Mutating a nanobody against a cyclophilin-like fold protein

Target, a cyclophilin-like fold protein from Sedimentibacter sp., or possibly one domain of it: MQTVNIQAGDKNFTVVMYDNGSAHTIAQEMPFTLNMDDFASQEKVTKLSFDLPSTSTVVPAAINAGYIYLWSGNNLVLFYTTFSNSYSYVPIGYITDVFGLTDALGSDSVEVTFSIK

Starting nanobody: QVQLVESGGGSVQAGGSLRLSCAASGSTISDYSVAWFRQAPGKGREGVAVINGGTTYADAVKGRFTISQDNAKNTLYLQMNSLKPEDTAMYYCAAARYITAAAFFGGILGDGYWGQGTQVTVSS

Predicted structure:
Amino acid sequence: MQTVNIQAGDKNFTVVMYDNGSAHTIAQEMPFTLNMDDFASQEKVTKLSFDLPSTSTVVPAAINAGYIYLWSGNNLVLFYTTFSNSYSYVPIGYITDVFGLTDALGSDSVEVTFSIK
Amino acid sequence: QVQLVESGGGSVQAGGSLRLSCAASGSTISDYSVAWFRQAPGKGREGVAVINGGTTYADAVKGRFTISQDNAKNTLYLQMNSLKPEDTAMYYCAAARYITAAAFFGGILGDGYWGQGTQVTVSS
Repeated sequence: MQTVNIQAGDKNFTVVMYDNGSAHTIAQEMPFTLNMDDFASQEKVTKLSFDLPSTSTVVPAAINAGYIYLWSGNNLVLFYTTFSNSYSYVPIGYITDVFGLTDALGSDSVEVTFSIK
Repeated sequence: QVQLVESGGGSVQAGGSLRLSCAASGSTISDYSVAWFRQAPGKGREGVAVINGGTTYADAVKGRFTISQDNAKNTLYLQMNSLKPEDTAMYYCAAARYITAAAFFGGILGDGYWGQGTQVTVSS
């Protein structure tokens, strides 16, 4: 599995990318910066500007902080809270060490830069 | 096991205000993520406002609508100011253990509870 970096503010986080078509396409577009909006103090969201291939979805039993998914085509979500889940997502990757993630993301919109390690 | 009953809908001229209420019973509303959704005729249901750990509003209503809850009364509110004809819709109260962005913008709750809806009509 490929590892990538995400940077929010002055903090960097290592992401392990899953091995699927959407995750590969996202990695091929790196480096890029996204302005991610906050959803209800739970997750950061944005719509990607590029096309993604059809990719199988999963319904993870739990969402964990640091996990990255897609929904409805090209909507990217970075979760920074942990909760039980019943919704369907394309798995993209996960942050290996979430220490400091909530503080780095903040309560408002945040710029997040994705790059290959 | 949660019952939700909306009230406060009606007809109002553009620029006016309405306050919707959603009385909950069967469970304590503070144990849930709560939201207002709306559905205009011939359109899909869309999220309007949600309270989870924090709040989020649909872009179309930001600055005009305010979601709030009164835990002592077990009631959710939607204050709607500066109403526009495009706000005309059936408004639904909803509750679920968690409401994600996918659920909110998609207008679908998995294991969620819905009220019967209250009509809001805004005329020019």

The target site combines strand residues, including F39, Q42, E43 and W71, with loop residues, including A40, S41, F83, S86, Y87 and Y89. The nanobody meets it with CDR2 (positions 50 to 56 here) and CDR3 (positions 98 to 111 here), numbered sequentially along the chain. Every structure and binding effect below is predicted by computation, not measured. Each mutant is made from, and compared with, the best design so far.

1. Q: What follows from T to Y at position 55 and I to V at position 99? A: The mutant is predicted to bind worse. Position 55 still only grazes target A40, and position 99 keeps its backbone hydrogen bond to target Q42. These contacts do not explain the decline.

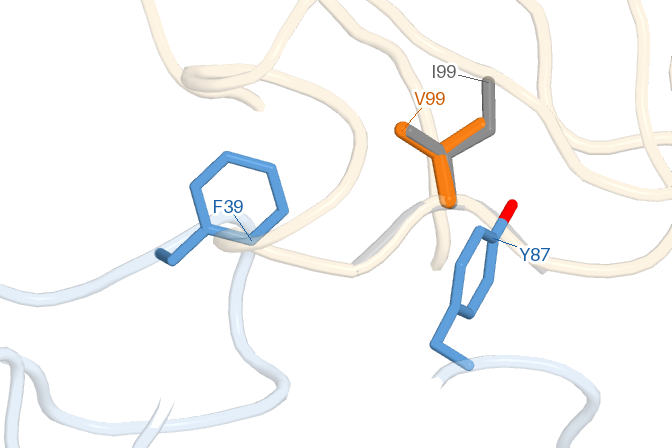
I to V at position 99 near target F39 and Y87, with the old side chain gray, the new one orange and target residues blue. Each close-up shows one of several predicted models, with close polar atoms joined by dashes; some don't hold up in repeat predictions, and the text doesn't count them.

2. Q: How about F to D at position 104, G to A at position 110 and D to Y at position 111? A: The modelled interface deteriorates sharply. No reliable pose emerges, so the new contacts are unknown. Binder F104 packs on target F39 in the starting design, and replacing its ring with a charge is a plausible cause.

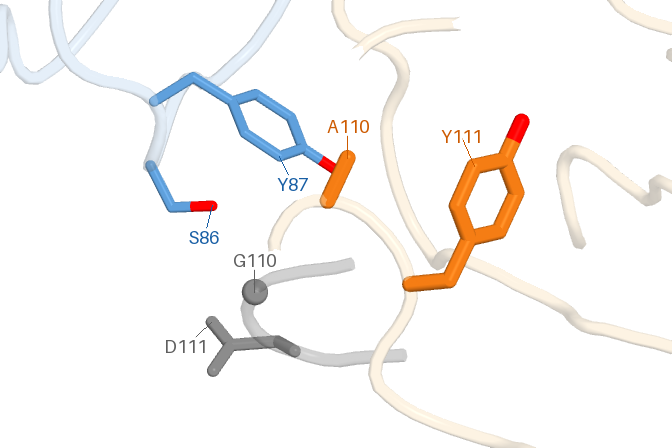
G to A at position 110 and D to Y at position 111, overlaid on the earlier pose near target S86 and Y87.

3. Q: What do I to L at position 99, F to W at position 104 and D to E at position 111 do? A: They are predicted to impair binding severely. L99 and W104 both pack on target F39, but binder F105 loses it, and E111 has no lasting contact. The new side chains may crowd F105 away.

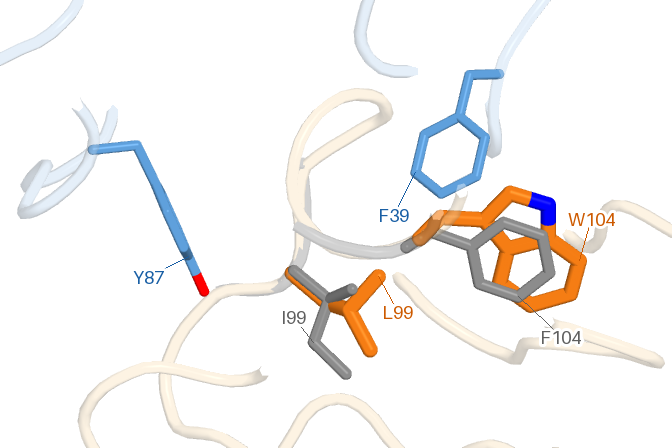
I to L at position 99 and F to W at position 104, with target F39 and Y87.

4. Q: What comes of G to N at position 53, F to Y at position 105 and G to P at position 110? A: The modelled interface improves, and all three mutations carry forward. Where glycines hardly reached the target, N53 hydrogen-bonds to the backbone of target A40 and S41, and P110 packs on target S86 and Y87. Y105 retains the packing on target F39 and W71, while binder D111 gains a hydrogen bond to S86. Replacing flexible glycines may also steady both loops.

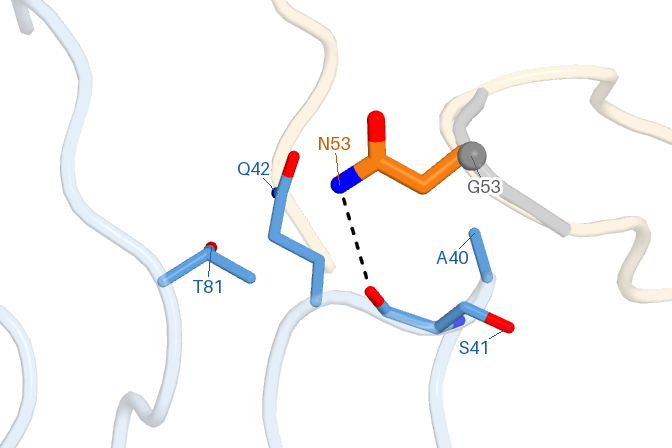
G to N at position 53, with target A40, S41, Q42 and T81.

5. Q: How does a mutant with V to A at position 50, T to N at position 100 and Y to E at position 105 fare? A: It is predicted to bind far worse. Positions 50 and 105 both let go of target F39. N100 keeps the hydrogen bond to target Y89 but stops packing on target F83. Stripping nonpolar cover from these rings probably accounts for the loss.

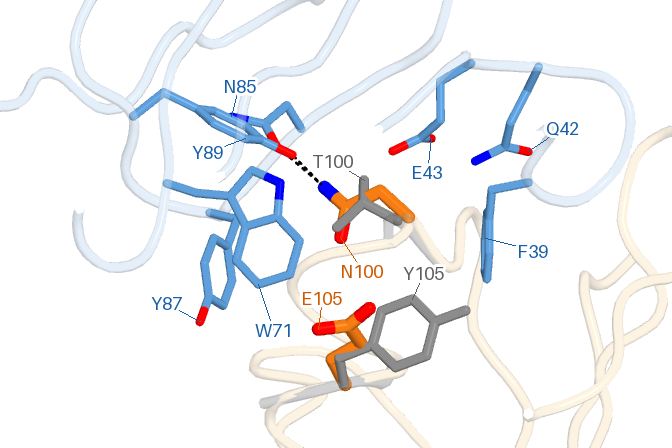
T to N at position 100 and Y to E at position 105, with target F39, W71, Y87 and Y89.

6. Q: What is the effect of T to P at position 55 and A to T at position 103? A: The pair is predicted to destabilize the complex. T103 packs on target Y87 as alanine did, but P55 loses a faint touch on target A40. Elsewhere, binder A101 stops packing on target E43 and binder D111 loses its bond to target S86. Proline may constrain CDR2 unfavorably.

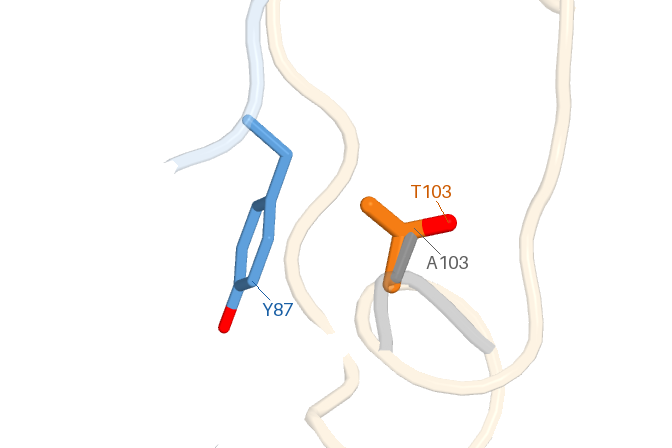
A to T at position 103, with target Y87.

7. Q: What happens with N to W at position 52, G to Y at position 54 and A to L at position 102? A: The mutant is far inferior by the score. Position 52 loses its hydrogen bond to target Q42, position 54 its backbone bond to target A40, and binder N53 its hold on target S41. L102 meets the same target rings as alanine: W71, Y87 and Y89. The bulky CDR2 substitutions seem to disrupt a close polar fit.

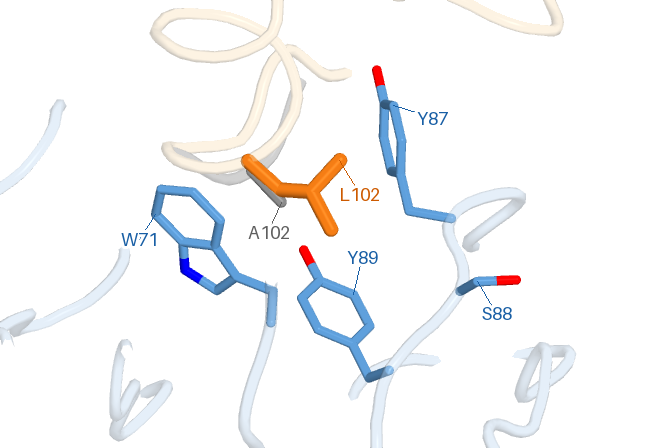
A to L at position 102, with target W71, Y87, S88 and Y89.

8. Q: What about T to G at position 100, A to E at position 103 and P to G at position 110? A: The modelled interface deteriorates. G100 has no side chain to pack on target F83 or bond to target Y89, and G110 gives up the packing on target S86 and Y87. E103 stays on Y87. New contacts from binder N52 and Y98 to target Q42 apparently fail to compensate.

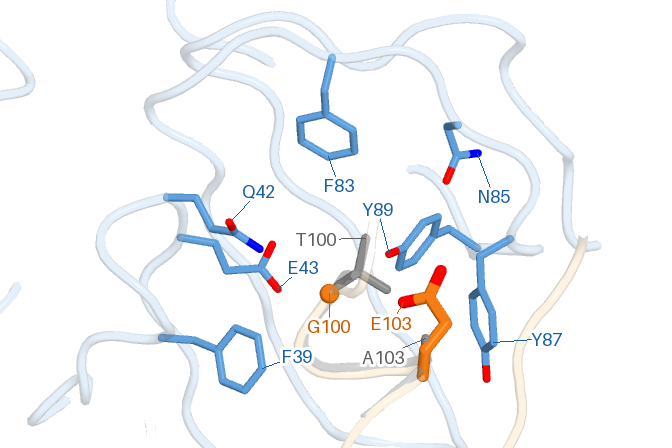
T to G at position 100 and A to E at position 103, with target F83, Y87 and Y89.

9. Q: What results from N to G at position 53, Y to R at position 105 and P to G at position 110? A: These mutations are predicted to impair binding. The restored glycines forfeit the hydrogen bonds to target A40 and S41 and the packing on target S86 and Y87. R105, like glutamate earlier, keeps target W71 but loses F39, suggesting that a ring bridges the two better.

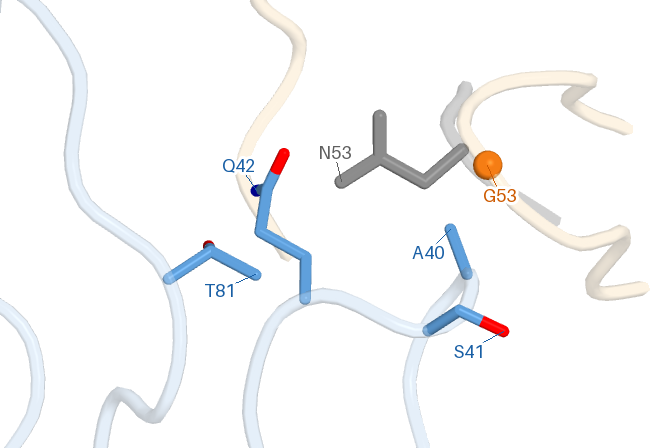
N to G at position 53, with target A40, S41, Q42 and T81.

10. Q: What do A to F at position 101 and A to Y at position 103 bring? A: The mutant is predicted to bind much worse. F101 extends to target V45, W71 and N75, and Y103 adds hydrogen bonds to target S86 and Y87. However, binder T100 and D111 lose their bonds to target Y89 and S86, respectively. The added bulk may push CDR3 out of place.

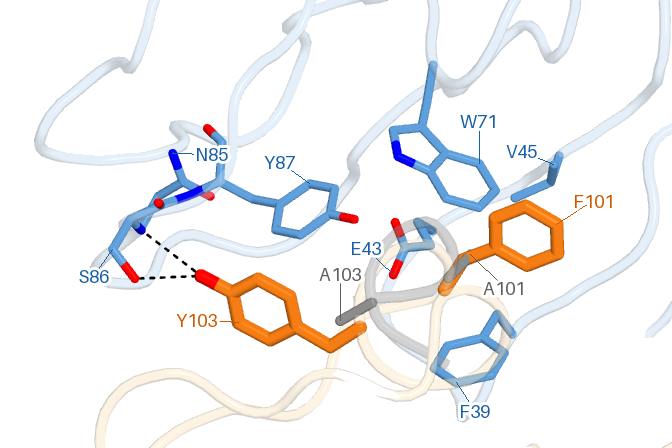
A to F at position 101 and A to Y at position 103, with target V45, W71, S86 and Y87.

11. Q: How do N to S at position 52, T to S at position 56 and Y to G at position 98 play out? A: They are predicted to stabilize the complex and become part of the best design so far. The serines preserve the hydrogen bonds to target Q42 and A40, respectively. Position 98 stops packing on target F83, but binder T100 now reaches target F79 and binder D111 packs on target S86. Smaller side chains may let the loops settle closer.

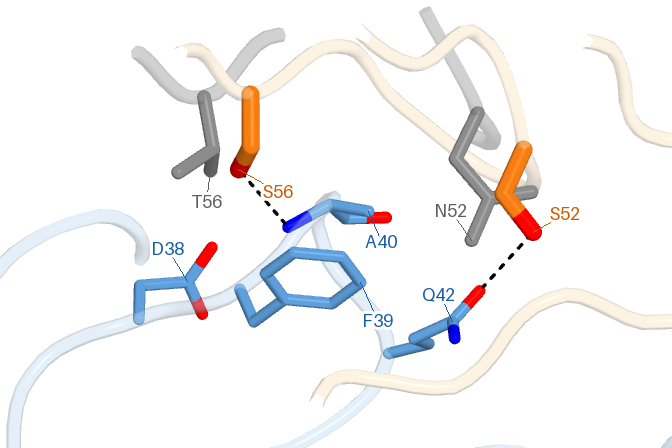
T to S at position 56 and N to S at position 52, with target D38, F39, A40 and Q42.

12. Q: What follows from S to Y at position 56, T to I at position 100 and A to M at position 103? A: The mutant is inferior by the score. Y56 and I100 still pack against the target but lose the hydrogen bonds to its A40 and Y89, respectively, and M103 finds no stable partner. Nonpolar packing seems a poor substitute for those well-placed hydroxyls.

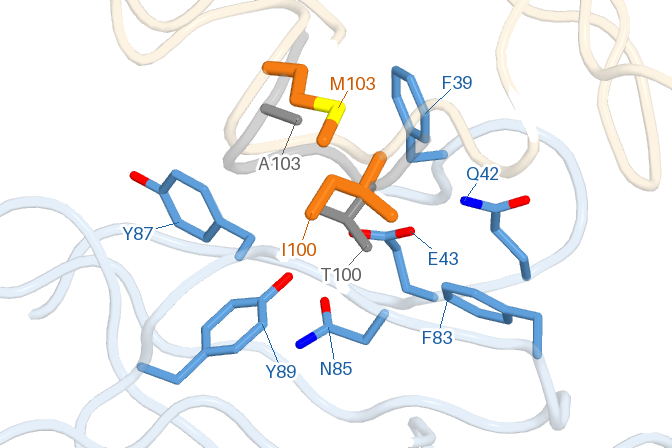
T to I at position 100 and A to M at position 103, with target F83, Y87 and Y89.

13. Q: What is the outcome of S to G at position 56 and A to T at position 103? A: Predicted binding is about unchanged, and neither mutation is kept. G56 gives up packing on target F39 and the bond to target A40, while T103 stays on target Y87 and binder P110 regains it. The serine's contacts appear dispensable here, or their loss is offset.

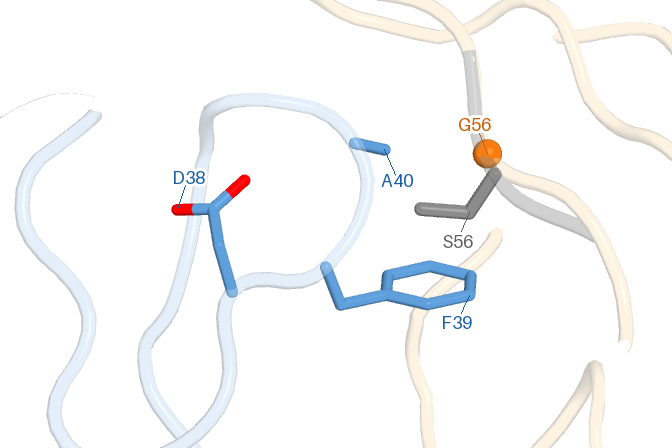
S to G at position 56, with target D38, F39 and A40.

14. Q: And V to I at position 50, N to T at position 53 and T to Y at position 55? A: The modelled interface holds roughly level, so the best design so far stands. I50 still packs on target F39, T53 trades a hydrogen bond to target S41 for one to Q42, and Y55 only brushes target A40. The conservative swaps seem to do equivalent jobs.

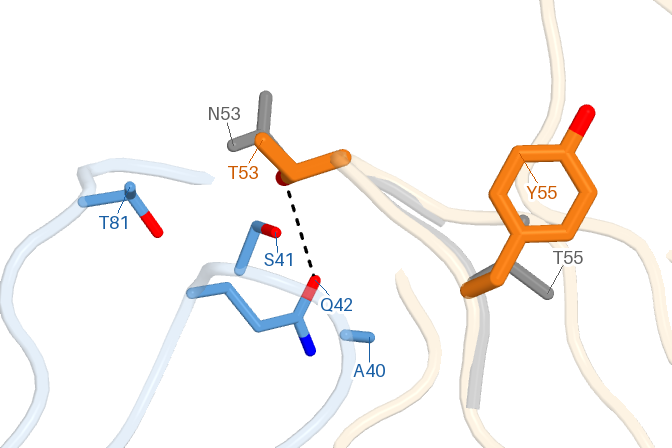
N to T at position 53 and T to Y at position 55, with target A40, S41, Q42 and T81.

15. Q: What happens with T to D at position 100 and A to D at position 101? A: They are predicted to destabilize the complex greatly. D100 keeps its bond to target Y89 but no longer packs on F79 or Y89. D101 gains hydrogen bonds to target W71 and Y89, yet sits close to the negative target E43. Repulsion and the cost of burying charge likely outweigh the new bonds.

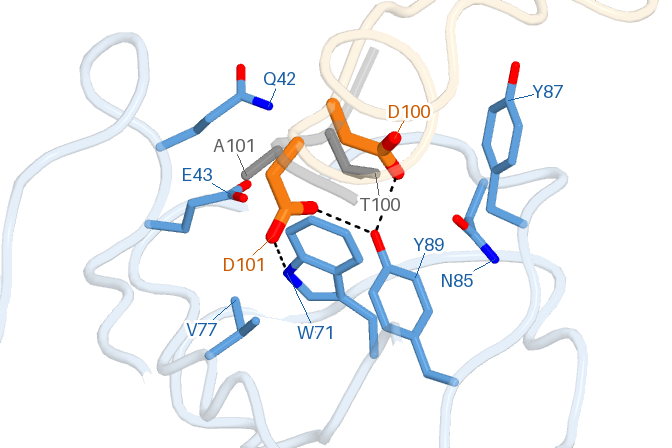
T to D at position 100 and A to D at position 101, with target E43, W71 and Y89.

16. Q: What comes of S to A at position 52 and A to M at position 103? A: The mutant is predicted to bind better, and both mutations stay. A52 loses the hydrogen bond to target Q42, but M103 packs on target S86 as well as Y87, and binder P110 returns to Y87. Since M103 has no stable contact in mutant 12, its value probably depends on the surrounding residues.

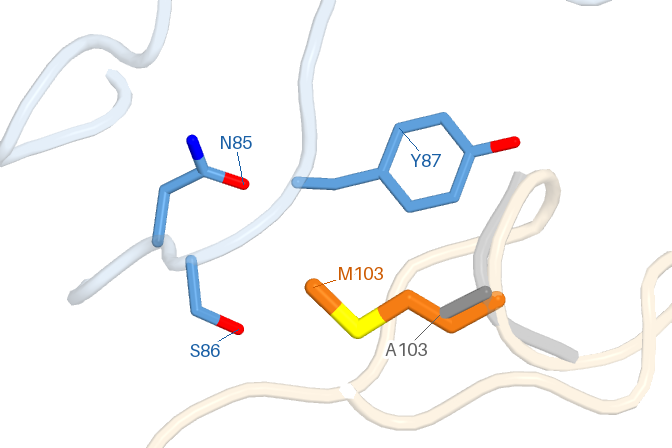
A to M at position 103, with target N85, S86 and Y87.

Mutant 16 is the best overall and is predicted to bind far better than the starting nanobody: QVQLVESGGGSVQAGGSLRLSCAASGSTISDYSVAWFRQAPGKGREGVAVIANGTSYADAVKGRFTISQDNAKNTLYLQMNSLKPEDTAMYYCAAARGITAAMFYGGILPDGYWGQGTQVTVSS

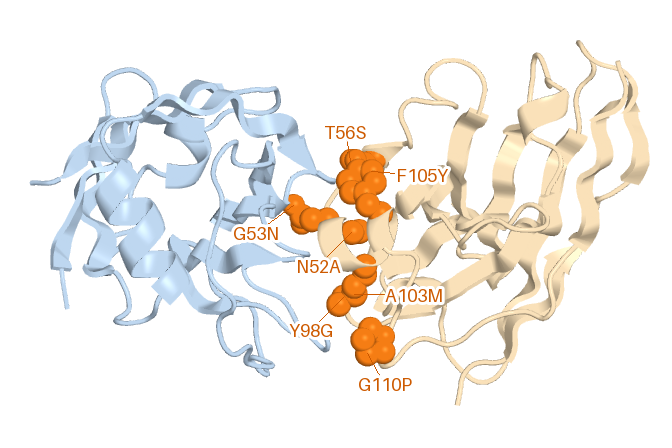
The final complex, with the target pale blue, the binder pale orange and side chains that differ from the start as orange spheres.

What does this target want from a binder? Mutations always come in groups here, so each preference is an inference. The predictions favor nonpolar cover for target F39, supplied by valine or isoleucine at binder position 50, phenylalanine at 104 and an aromatic ring at 105. They favor threonine at 100, which both packs on target F79 and F83 and hydrogen-bonds to Y89, followed by small alanines at 101 and 102 against target W71. The backbone of binder I99 and A101 bonds to target Q42 and E43.

Along target A40 to Q42, the predictions favor a compact CDR2, with a small residue at 52, asparagine or threonine at 53, and glycine at 54. At target S86 and Y87, they favor proline at 110, aspartate at 111 and, in a suitable context, methionine at 103. They disfavor large rings at 52, 54 and 101, charges at 104 and 105, an acid beside target E43, and replacement of T100.